# Side-chain changes in a minibinder against a DUF6036 protein

Target, a DUF6036 domain-containing protein from Planctomycetota: MAASEFDAFCRFAFVFLQGRGTRYLVVGGLAVVVVGEPRTTADADVIVFVSQTEAELLIAQAAEAGFELREDVERRRLEETGTMRFRKGRYQIDLITASLPFEEEAYRRAAFHQLFGVLLPFPTPEDLILFKILAGRDKDILDATGIVRRHIERLDTKYLEKTLQPLCELAENMAPWKRLQEVLLRGRGLEKT

Starting binder, a helical design of 63 residues: MERRLVERLARKLREFRREKGESLEELYQIASMFLYFYRRKHGISRREAKEIQEAVEEELRRE

Folding the sequences together gives this model.
Amino acid sequence: MAASEFDAFCRFAFVFLQGRGTRYLVVGGLAVVVVGEPRTTADADVIVFVSQTEAELLIAQAAEAGFELREDVERRRLEETGTMRFRKGRYQIDLITASLPFEEEAYRRAAFHQLFGVLLPFPTPEDLILFKILAGRDKDILDATGIVRRHIERLDTKYLEKTLQPLCELAENMAPWKRLQEVLLRGRGLEKT
Amino acid sequence: MERRLVERLARKLREFRREKGESLEELYQIASMFLYFYRRKHGISRREAKEIQEAVEEELRRE
């Protein structure tokens, strides 16, 4: 399998970020591999905690480090979407600039885990469940169910419900609340017959 | 800027504070998490979401 090629890319990318002292939080499929029930992924996604000026510098540093990118293209992407993409070969890492207080709080709660021979920060199981519930795609709900199953004895359900309920009320949409209840039931093996 | 959204969020967050006793910091976190998902669904830039967050926080402090 090409896991060693993807692993090598990820090691290269994360060593690059670590070498610049960049604060970041691993999200997406890689977070599920470590925090939840592992599944196949070829995605590398991070939230990065950088100012506009620091992000522009990071683009230039990535080009110097051997990532395959055009600085003008990435500066435009950063301006238009708040994201950057650093490629090498057939793989890429997507960097999502943090912009809101909740992202800082998720980072403060993060735990470090070894992956690719590097110590990387990941969301708590609870925060990752919330990301997945609010994203709401079928694959996200499956991921969230697996996280509940893996962390069944220590999951802070009170935090999950206290955090999600006001969001649903503010949005006037209870679908995420129903998804959380379903995920908790299924992950704990308490489904109706 | 989405001025109507700022006004709506501030109004509902004041209601939460009045009815449920949420702290100002808790309201800021609720607003920011809402905006994180709202912007992705509605195509609002990260910069605009940050501006909306700051405006909502200012509105809440004026009370």
């Amino acid at each position: 399998m090409a896991a060693s090629e993807f692993d090598a890319f990820c090691r290269f990318a994360f060593v690059f970020l670590q070498g610049r002292g960049t604060r970041y939080l691993v999200v997406g499929g890689l977070a599920v591999v470590v925090v939840g029930e592992p599944r196949t992924t070829a995605d590398a996604d991070v939230i990065v905690f950088v100012s506009q000026t620091e992000a522009e510098l990071l683009i230039a540093q990535a080009a110097e480090a051997g990532f395959e990118l055009r600085e003008d293209v990435e500066r435009r992407r950063l301006e238009e979407t708040g994201t950057m993409r650093f490629r090498k070969g057939r793989y890429q890492i997507d960097l999502i600039t943090a912009s809101l207080p909740f992202e800082e709080e998720a980072y403060r709660r993060a735990a470090f885990h070894q992956l690719f021979g590097v110590l990387l920060p990941f969301p708590t199981p609870e925060d990752l469940i919330l990301f997945k519930i609010l994203a709401g795609r079928d694959k996200d709900i499956l991921d969230a169910t697996g996280i509940v199953r893996r962390h069944i004895e220590r999951l802070d359900t009170k935090y999950l419900e206290k955090t999600l309920q006001p969001l649903c009320e503010l949005a006037e949409n209870m679908a995420p609340w129903k998804r959380l209840q379903e995920v908790l039931l299924r992950g704990r093996g308490l489904e109706k017959t | 800027m989405e001025r109507r959204l700022v006004e709506r969020l501030a109004r509902k967050l004041r209601e939460f504070r009045r009815e449920k006793g949420e702290s100002l910091e808790e309201l800021y976190q609720i607003a920011s998490m809402f905006l994180y998902f709202y912007r992705r669904k509605h195509g609002i830039s990260r910069r605009e979401a940050k501006e909306i967050q700051e405006a909502v926080e200012e509105e809440l402090r004026r009370e």

The binder's first helix lay against target Pro166, Glu169, Leu170 and Glu172. Its second crossed a largely hydrophobic surface including target Pro101, Phe102, Phe131, Leu134 and Leu167, while its third reached the target's Glu79 to Gly82 stretch, Ile96 and Leu100.

All structures here were generated by modelling, and the binding effects were predicted from them, with nothing measured. Each variant was built on and compared with the best design so far, called the reference.

## 1. Phenylalanine 34 to leucine, glutamate 57 to aspartate

Binder Phe34 rested on target Leu170 and Ala171, while Glu57 only grazed target Pro101. The predicted effect of the pair on affinity was strongly detrimental.

Leu34 kept Ala171 but no longer reached Leu170, and Asp57 made no lasting contact. Losing the ring's hydrophobic coverage seems the likelier cause, although neither change was tested alone.

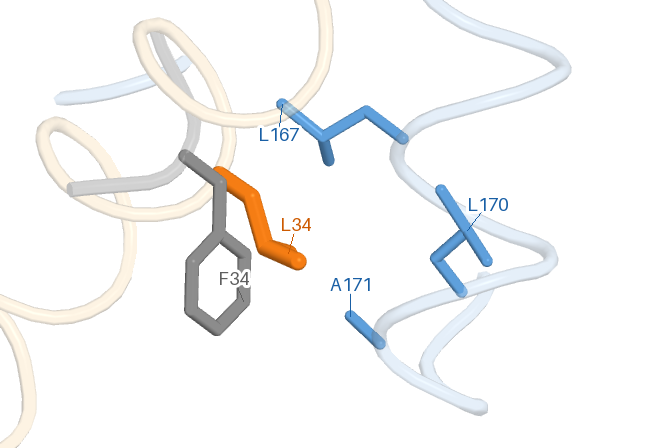
Phenylalanine 34 to leucine near target Leu167, Leu170 and Ala171, with the old side chain gray, the new one orange and target residues blue. These views use one predicted model apiece and draw its polar contacts as dashes; the text counts only contacts that most of the models share.

## 2. Tyrosine 36 to phenylalanine, arginine 46 to leucine, arginine 47 to asparagine

Binder Tyr36 touched target Phe102 and Glu103. Arg46 hydrogen-bonded to the backbone of target Thr81 and lay against Gly82 and Ile96, and Arg47 formed a salt bridge with target Glu79. The sequence containing these changes was predicted to bind far more loosely.

Phe36 met target Glu103 and Phe131, Leu46 sat on Gly82 and Ser99, and Asn47 hardly reached Glu79. Both arginines' polar links were gone, which may have loosened the third helix.

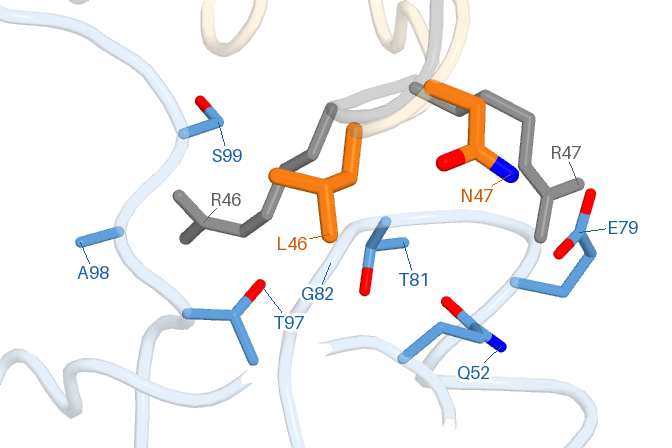
Arginine 46 to leucine and arginine 47 to asparagine near target Glu79, Thr81, Gly82 and Ser99.

## 3. Serine 32 to valine

Binder Ser32 sat against target Pro101 and hydrogen-bonded to the backbone of Phe102. With valine there, the complex was expected to be much less stable.

The modelling gave no reliable bound arrangement to inspect. Valine lacks a hydroxyl and branches close to the main chain, so it probably both removed the bond and crowded a tight spot.

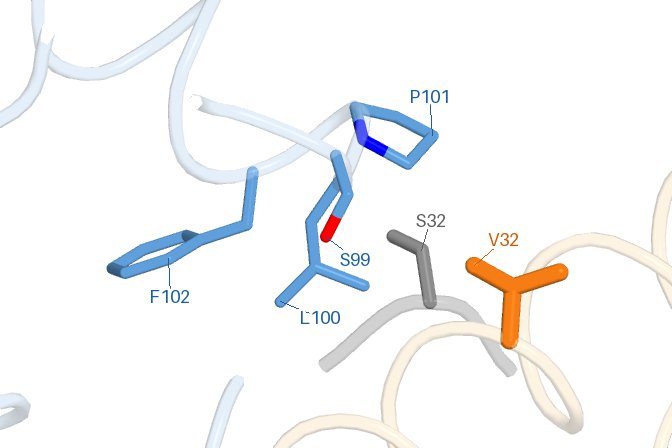
Serine 32 to valine beside target Leu100, Pro101 and Phe102.

## 4. Methionine 33 to isoleucine, arginine 46 to leucine

Binder Met33 reached target Phe102, Leu130, Thr163 and Leu167, and Arg46 still had its bond to the Thr81 backbone. Little effect on affinity was expected from this pair, and the reference stayed.

Ile33 retained Phe102 and Leu167, while Leu46 lay on target Thr81, Gly82 and Ser99. Since leucine was tolerated here, the drop in variant 2 more likely involved position 36 or 47, or the combination.

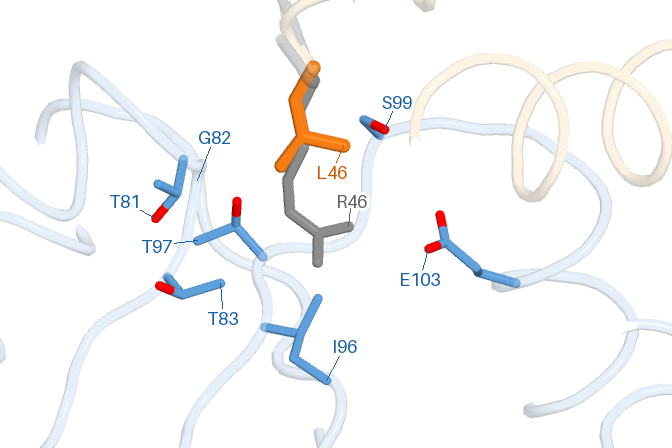
Arginine 46 to leucine near target Thr81, Gly82, Ile96 and Ser99.

## 5. Arginine 46 to histidine

This change alone replaced the binder arginine lying along target Thr81, Gly82 and Ile96. The histidine sequence was predicted to bind about as tightly as the reference.

His46 kept the Thr81 backbone bond, added hydrogen bonding to target Thr97 and touched Gly82 and Ser99, but left Ile96. Arginine itself appeared dispensable, and the extra polar bonding brought no net gain.

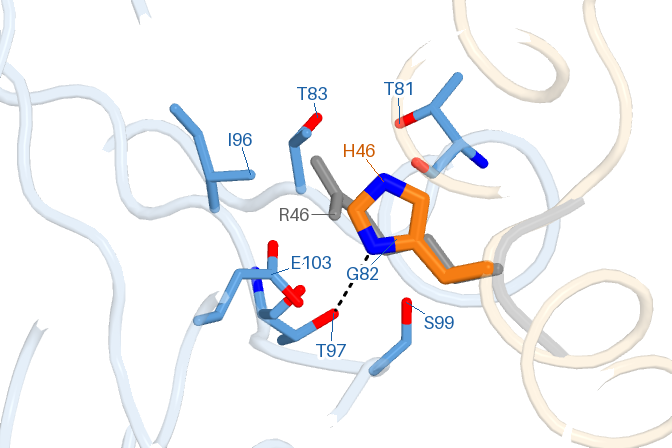
Arginine 46 to histidine among target Thr81, Gly82, Thr97 and Ser99.

## 6. Arginine 8 to tryptophan

Binder Arg8, in the first helix, just brushed target Leu170. With tryptophan in its place, the modelled complex was about as stable as before.

Trp8 made equally marginal contact. A large hydrophobic ring presumably offered little at a position too peripheral to bury it.

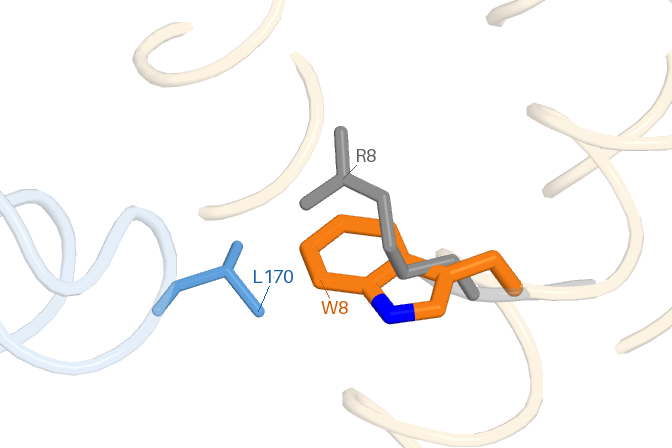
Arginine 8 to tryptophan near target Leu170.

## 7. Leucine 13 to glycine

Binder Leu13 was part of a cluster around target Leu170. The computed effect of glycine on affinity was severely detrimental.

Gly13 had no persistent target contact, and the salt bridge from binder Lys12 to target Glu172 also disappeared. Removing the side chain probably left a gap beside Leu170, and glycine's flexibility may have weakened the helix too.

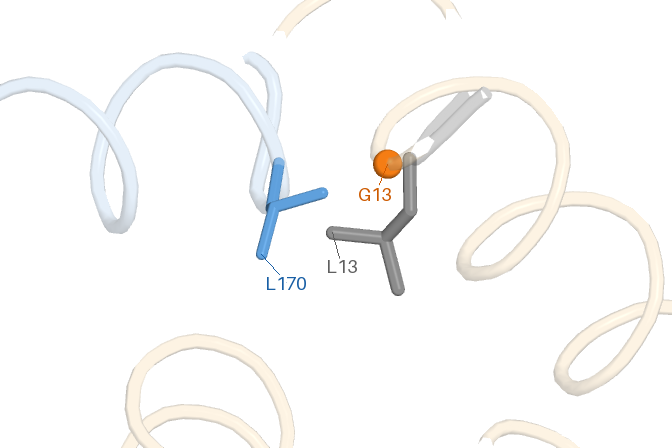
Leucine 13 to glycine beside target Leu170.

## 8. Phenylalanine 16 to tyrosine

Binder Phe16 covered target Pro166, Glu169 and Leu170. The tyrosine sequence was predicted to bind with essentially unchanged tightness, so the starting design remained the reference.

Tyr16 kept only Pro166. The contacts did not explain why this cost so little, but they suggested that position 16 had some latitude.

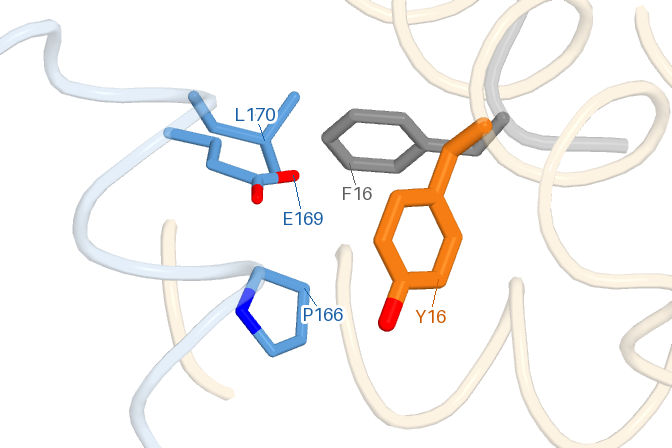
Phenylalanine 16 to tyrosine near target Pro166, Glu169 and Leu170.

## 9. Phenylalanine 16 to methionine, phenylalanine 37 to tryptophan

Binder Phe16 lay over target Pro166, Glu169 and Leu170, and Phe37, in the second helix, met target Phe131 and Leu134. With both changes, the complex was predicted to be more stable, and this variant became the reference.

Met16 preserved the phenylalanine's contacts. Trp37 gave up Phe131 but extended from Leu134 to target Ala171, Asn173 and Pro176. The larger ring plausibly filled more of the space between target helices, though its contribution could not be separated from methionine's.

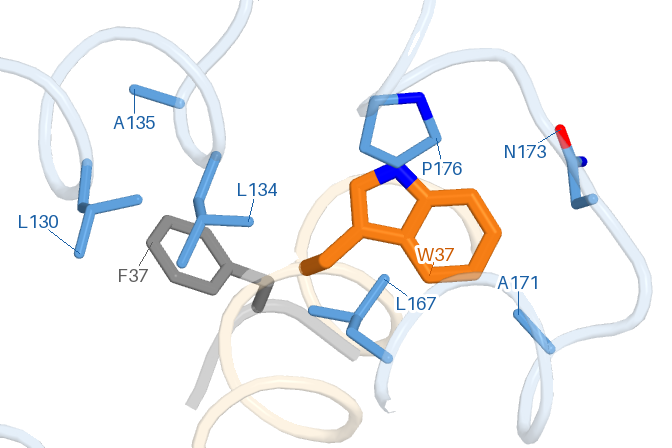
Phenylalanine 37 to tryptophan among target Leu134, Ala171, Asn173 and Pro176.

## 10. Isoleucine 30 to arginine, tyrosine 36 to phenylalanine

In the new reference, binder Ile30 touched target Pro166, and Tyr36 lay against target Leu100, Phe131 and Leu134. No appreciable effect on affinity was predicted, and neither change was kept.

Arg30 still met Pro166, probably through its aliphatic stem. Phe36 retained tyrosine's partners and added target Glu103, so the hydroxyl seemed unnecessary. That shifted suspicion for variant 2 toward the loss of Arg47, without proving it.

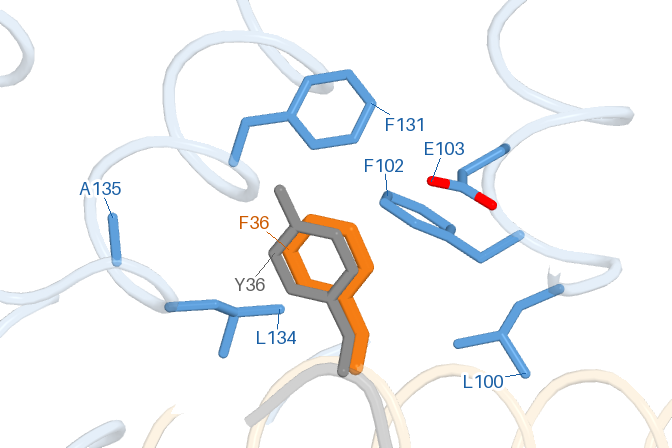
Tyrosine 36 to phenylalanine near target Leu100, Glu103, Phe131 and Leu134.

## 11. Serine 32 to leucine, arginine 46 to methionine, arginine 47 to lysine

Binder Ser32 nestled against target Leu100 and Pro101 while bonding to the Phe102 backbone. Arg46 engaged target Thr81 and Ile96, and Arg47 held both the side chain and backbone of target Glu79. The sequence with all three changes was expected to bind much more loosely.

No dependable placement of the binder emerged. The resemblance to variant 3 pointed to a larger, nonpolar residue at position 32, although the other changes may have contributed.

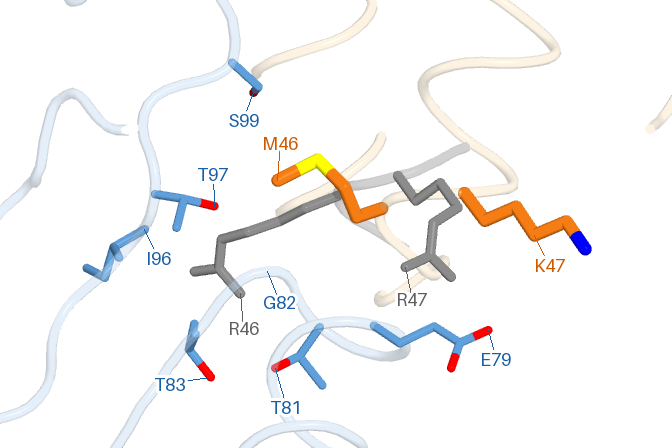
Arginine 46 to methionine and arginine 47 to lysine near target Glu79, Thr81 and Ile96.

## 12. Tyrosine 36 to glutamine, arginine 40 to lysine

Binder Tyr36 contacted target Leu100, Phe131 and Leu134, and Arg40 leaned on target Ala135. With these changes, the predicted stability of the complex stayed about the same, and the reference stood.

Gln36 lost Phe131 but kept both leucines and hydrogen-bonded to target Glu103, while Lys40 remained on Ala135. Position 36 apparently straddled greasy and polar surfaces, so a hydrogen bond could stand in for some aromatic contact.

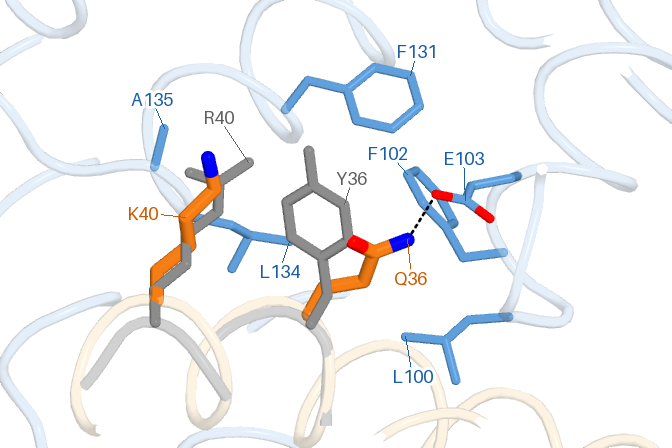
Tyrosine 36 to glutamine and arginine 40 to lysine near target Glu103, Leu134 and Ala135.

## 13. Leucine 13 to tyrosine, lysine 41 to threonine, arginine 46 to asparagine

Binder Leu13 pressed on target Leu170, Lys41 skimmed target Asn173, and Arg46 engaged target Thr81 and Ile96. The predicted effect on affinity was highly detrimental.

Tyr13 still touched Leu170, but binder Lys12 lost its salt bridge to target Glu172 and Met16 left target Glu169. Thr41 made no regular contact, and Asn46 hydrogen-bonded to target Thr97 much as histidine had. Tyrosine's bulk may have displaced the first helix, though the cause was not isolated.

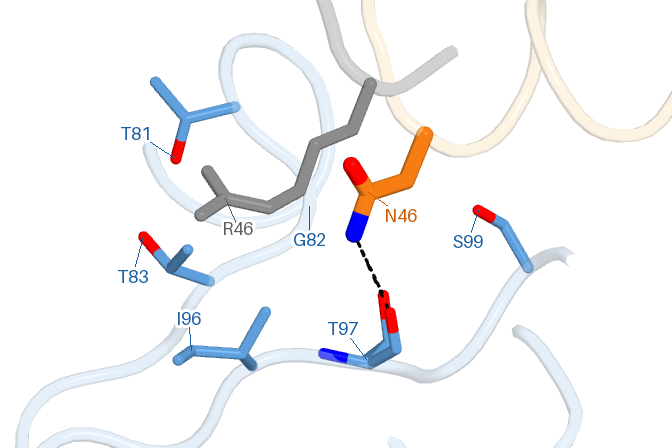
Arginine 46 to asparagine near target Gly82, Thr97 and Ser99.

## 14. Arginine 46 to tryptophan

Binder Arg46 again started out bonded to the target's Thr81 backbone and resting on Ile96. The tryptophan sequence was predicted to bind more tightly and became the reference.

Trp46 spread across target Thr83, Ile96, Ala98 and Leu100, while its main chain hydrogen-bonded to that of Thr81. Leucine, histidine and asparagine had all settled by Gly82 and Ser99 instead. The broad indole probably gained by covering a hydrophobic patch that those smaller residues missed and arginine only partly reached.

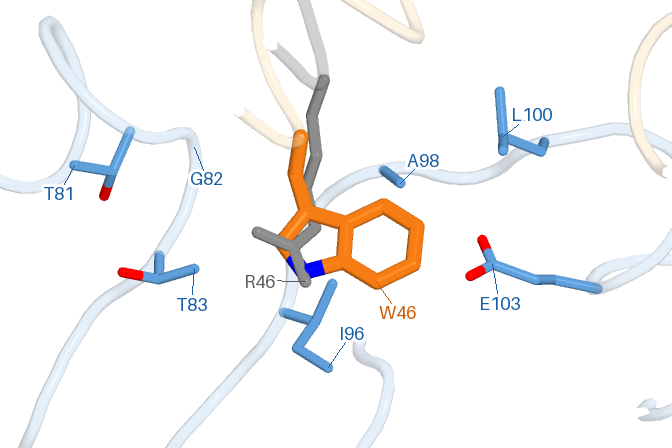
Arginine 46 to tryptophan among target Thr81, Thr83, Ile96, Ala98 and Leu100.

## 15. Leucine 13 to lysine, isoleucine 30 to leucine

Binder Leu13 and Ile30 both touched target Leu170, with Ile30 also on Pro166. With this pair of changes, the complex was computed to be far less stable.

Leu30 kept those partners and added target Leu167, whereas Lys13 fell out of steady contact and Met16 again left target Glu169. A charge in the hydrophobic cluster was the likelier problem, consistent with the large losses in the other variants that replaced Leu13.

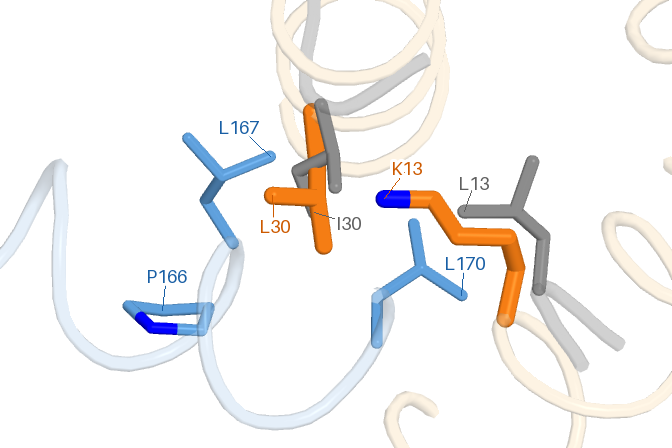
Leucine 13 to lysine and isoleucine 30 to leucine near target Pro166, Leu167 and Leu170.

## 16. Lysine 12 to arginine, glutamate 15 to arginine, lysine 20 to histidine

Binder Lys12 lay on target Leu170 and paired with Glu172, Glu15 had no consistent target contact, and Lys20 formed a salt bridge with target Glu169. The predicted effect on affinity was beneficial, and the changes were kept.

Arg12 retained lysine's contacts and added a hydrogen bond to the Leu170 backbone. Arg15 formed its own salt bridge with Glu172, and His20 hydrogen-bonded to Glu169. Together they probably complemented this acidic edge better, although no single change could be credited.

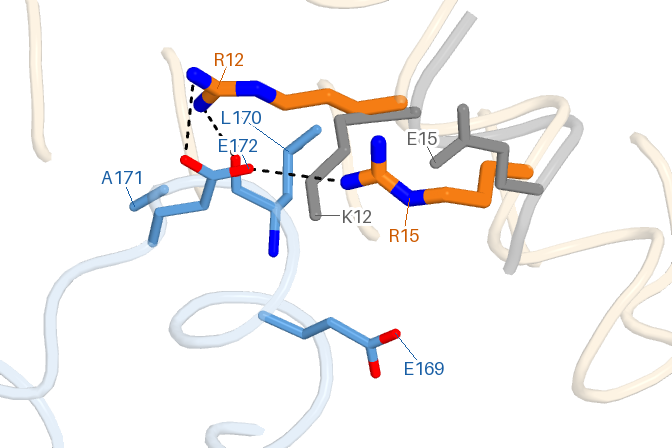
Lysine 12 to arginine and glutamate 15 to arginine near target Glu169, Leu170 and Glu172.

## What the target wants from a binder

The best design was variant 16, which also carried the changes from variants 9 and 14. It had a confidently modelled interface and was predicted to bind far better than the start.

Final binder: MERRLVERLARRLRRMRREHGESLEELYQIASMFLYWYRRKHGISWREAKEIQEAVEEELRRE

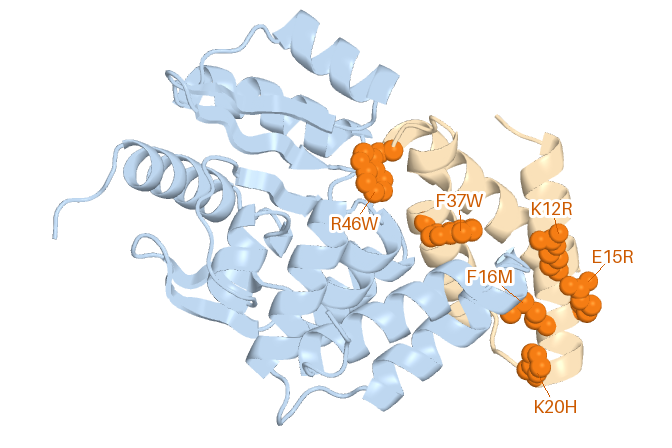
The final complex, with the target pale blue, the binder pale orange and side chains that differ from the start as orange spheres.

The predictions favored hydrophobic cover around target Leu170, particularly from binder Leu13 and probably Phe34, with methionine or an aromatic residue at 16. They favored a small hydrogen-bonding serine at 32 against the target's Phe102 backbone, and tryptophan at 46 over target Ile96, Ala98 and Leu100. Tryptophan at 37, between target Leu134 and Pro176, was favored in combination with Met16.

At the acidic edges, the models preferred arginines at binder 12 and 15 facing target Glu172, introduced along with His20, and suggested keeping Arg47 opposite target Glu79. Binder positions 8, 30, 33, 36 and 40 tolerated substitutions with little predicted effect. The predictions argued most clearly against larger nonpolar residues at 32 and against replacing Leu13, whether with glycine, a bulky ring or a charge.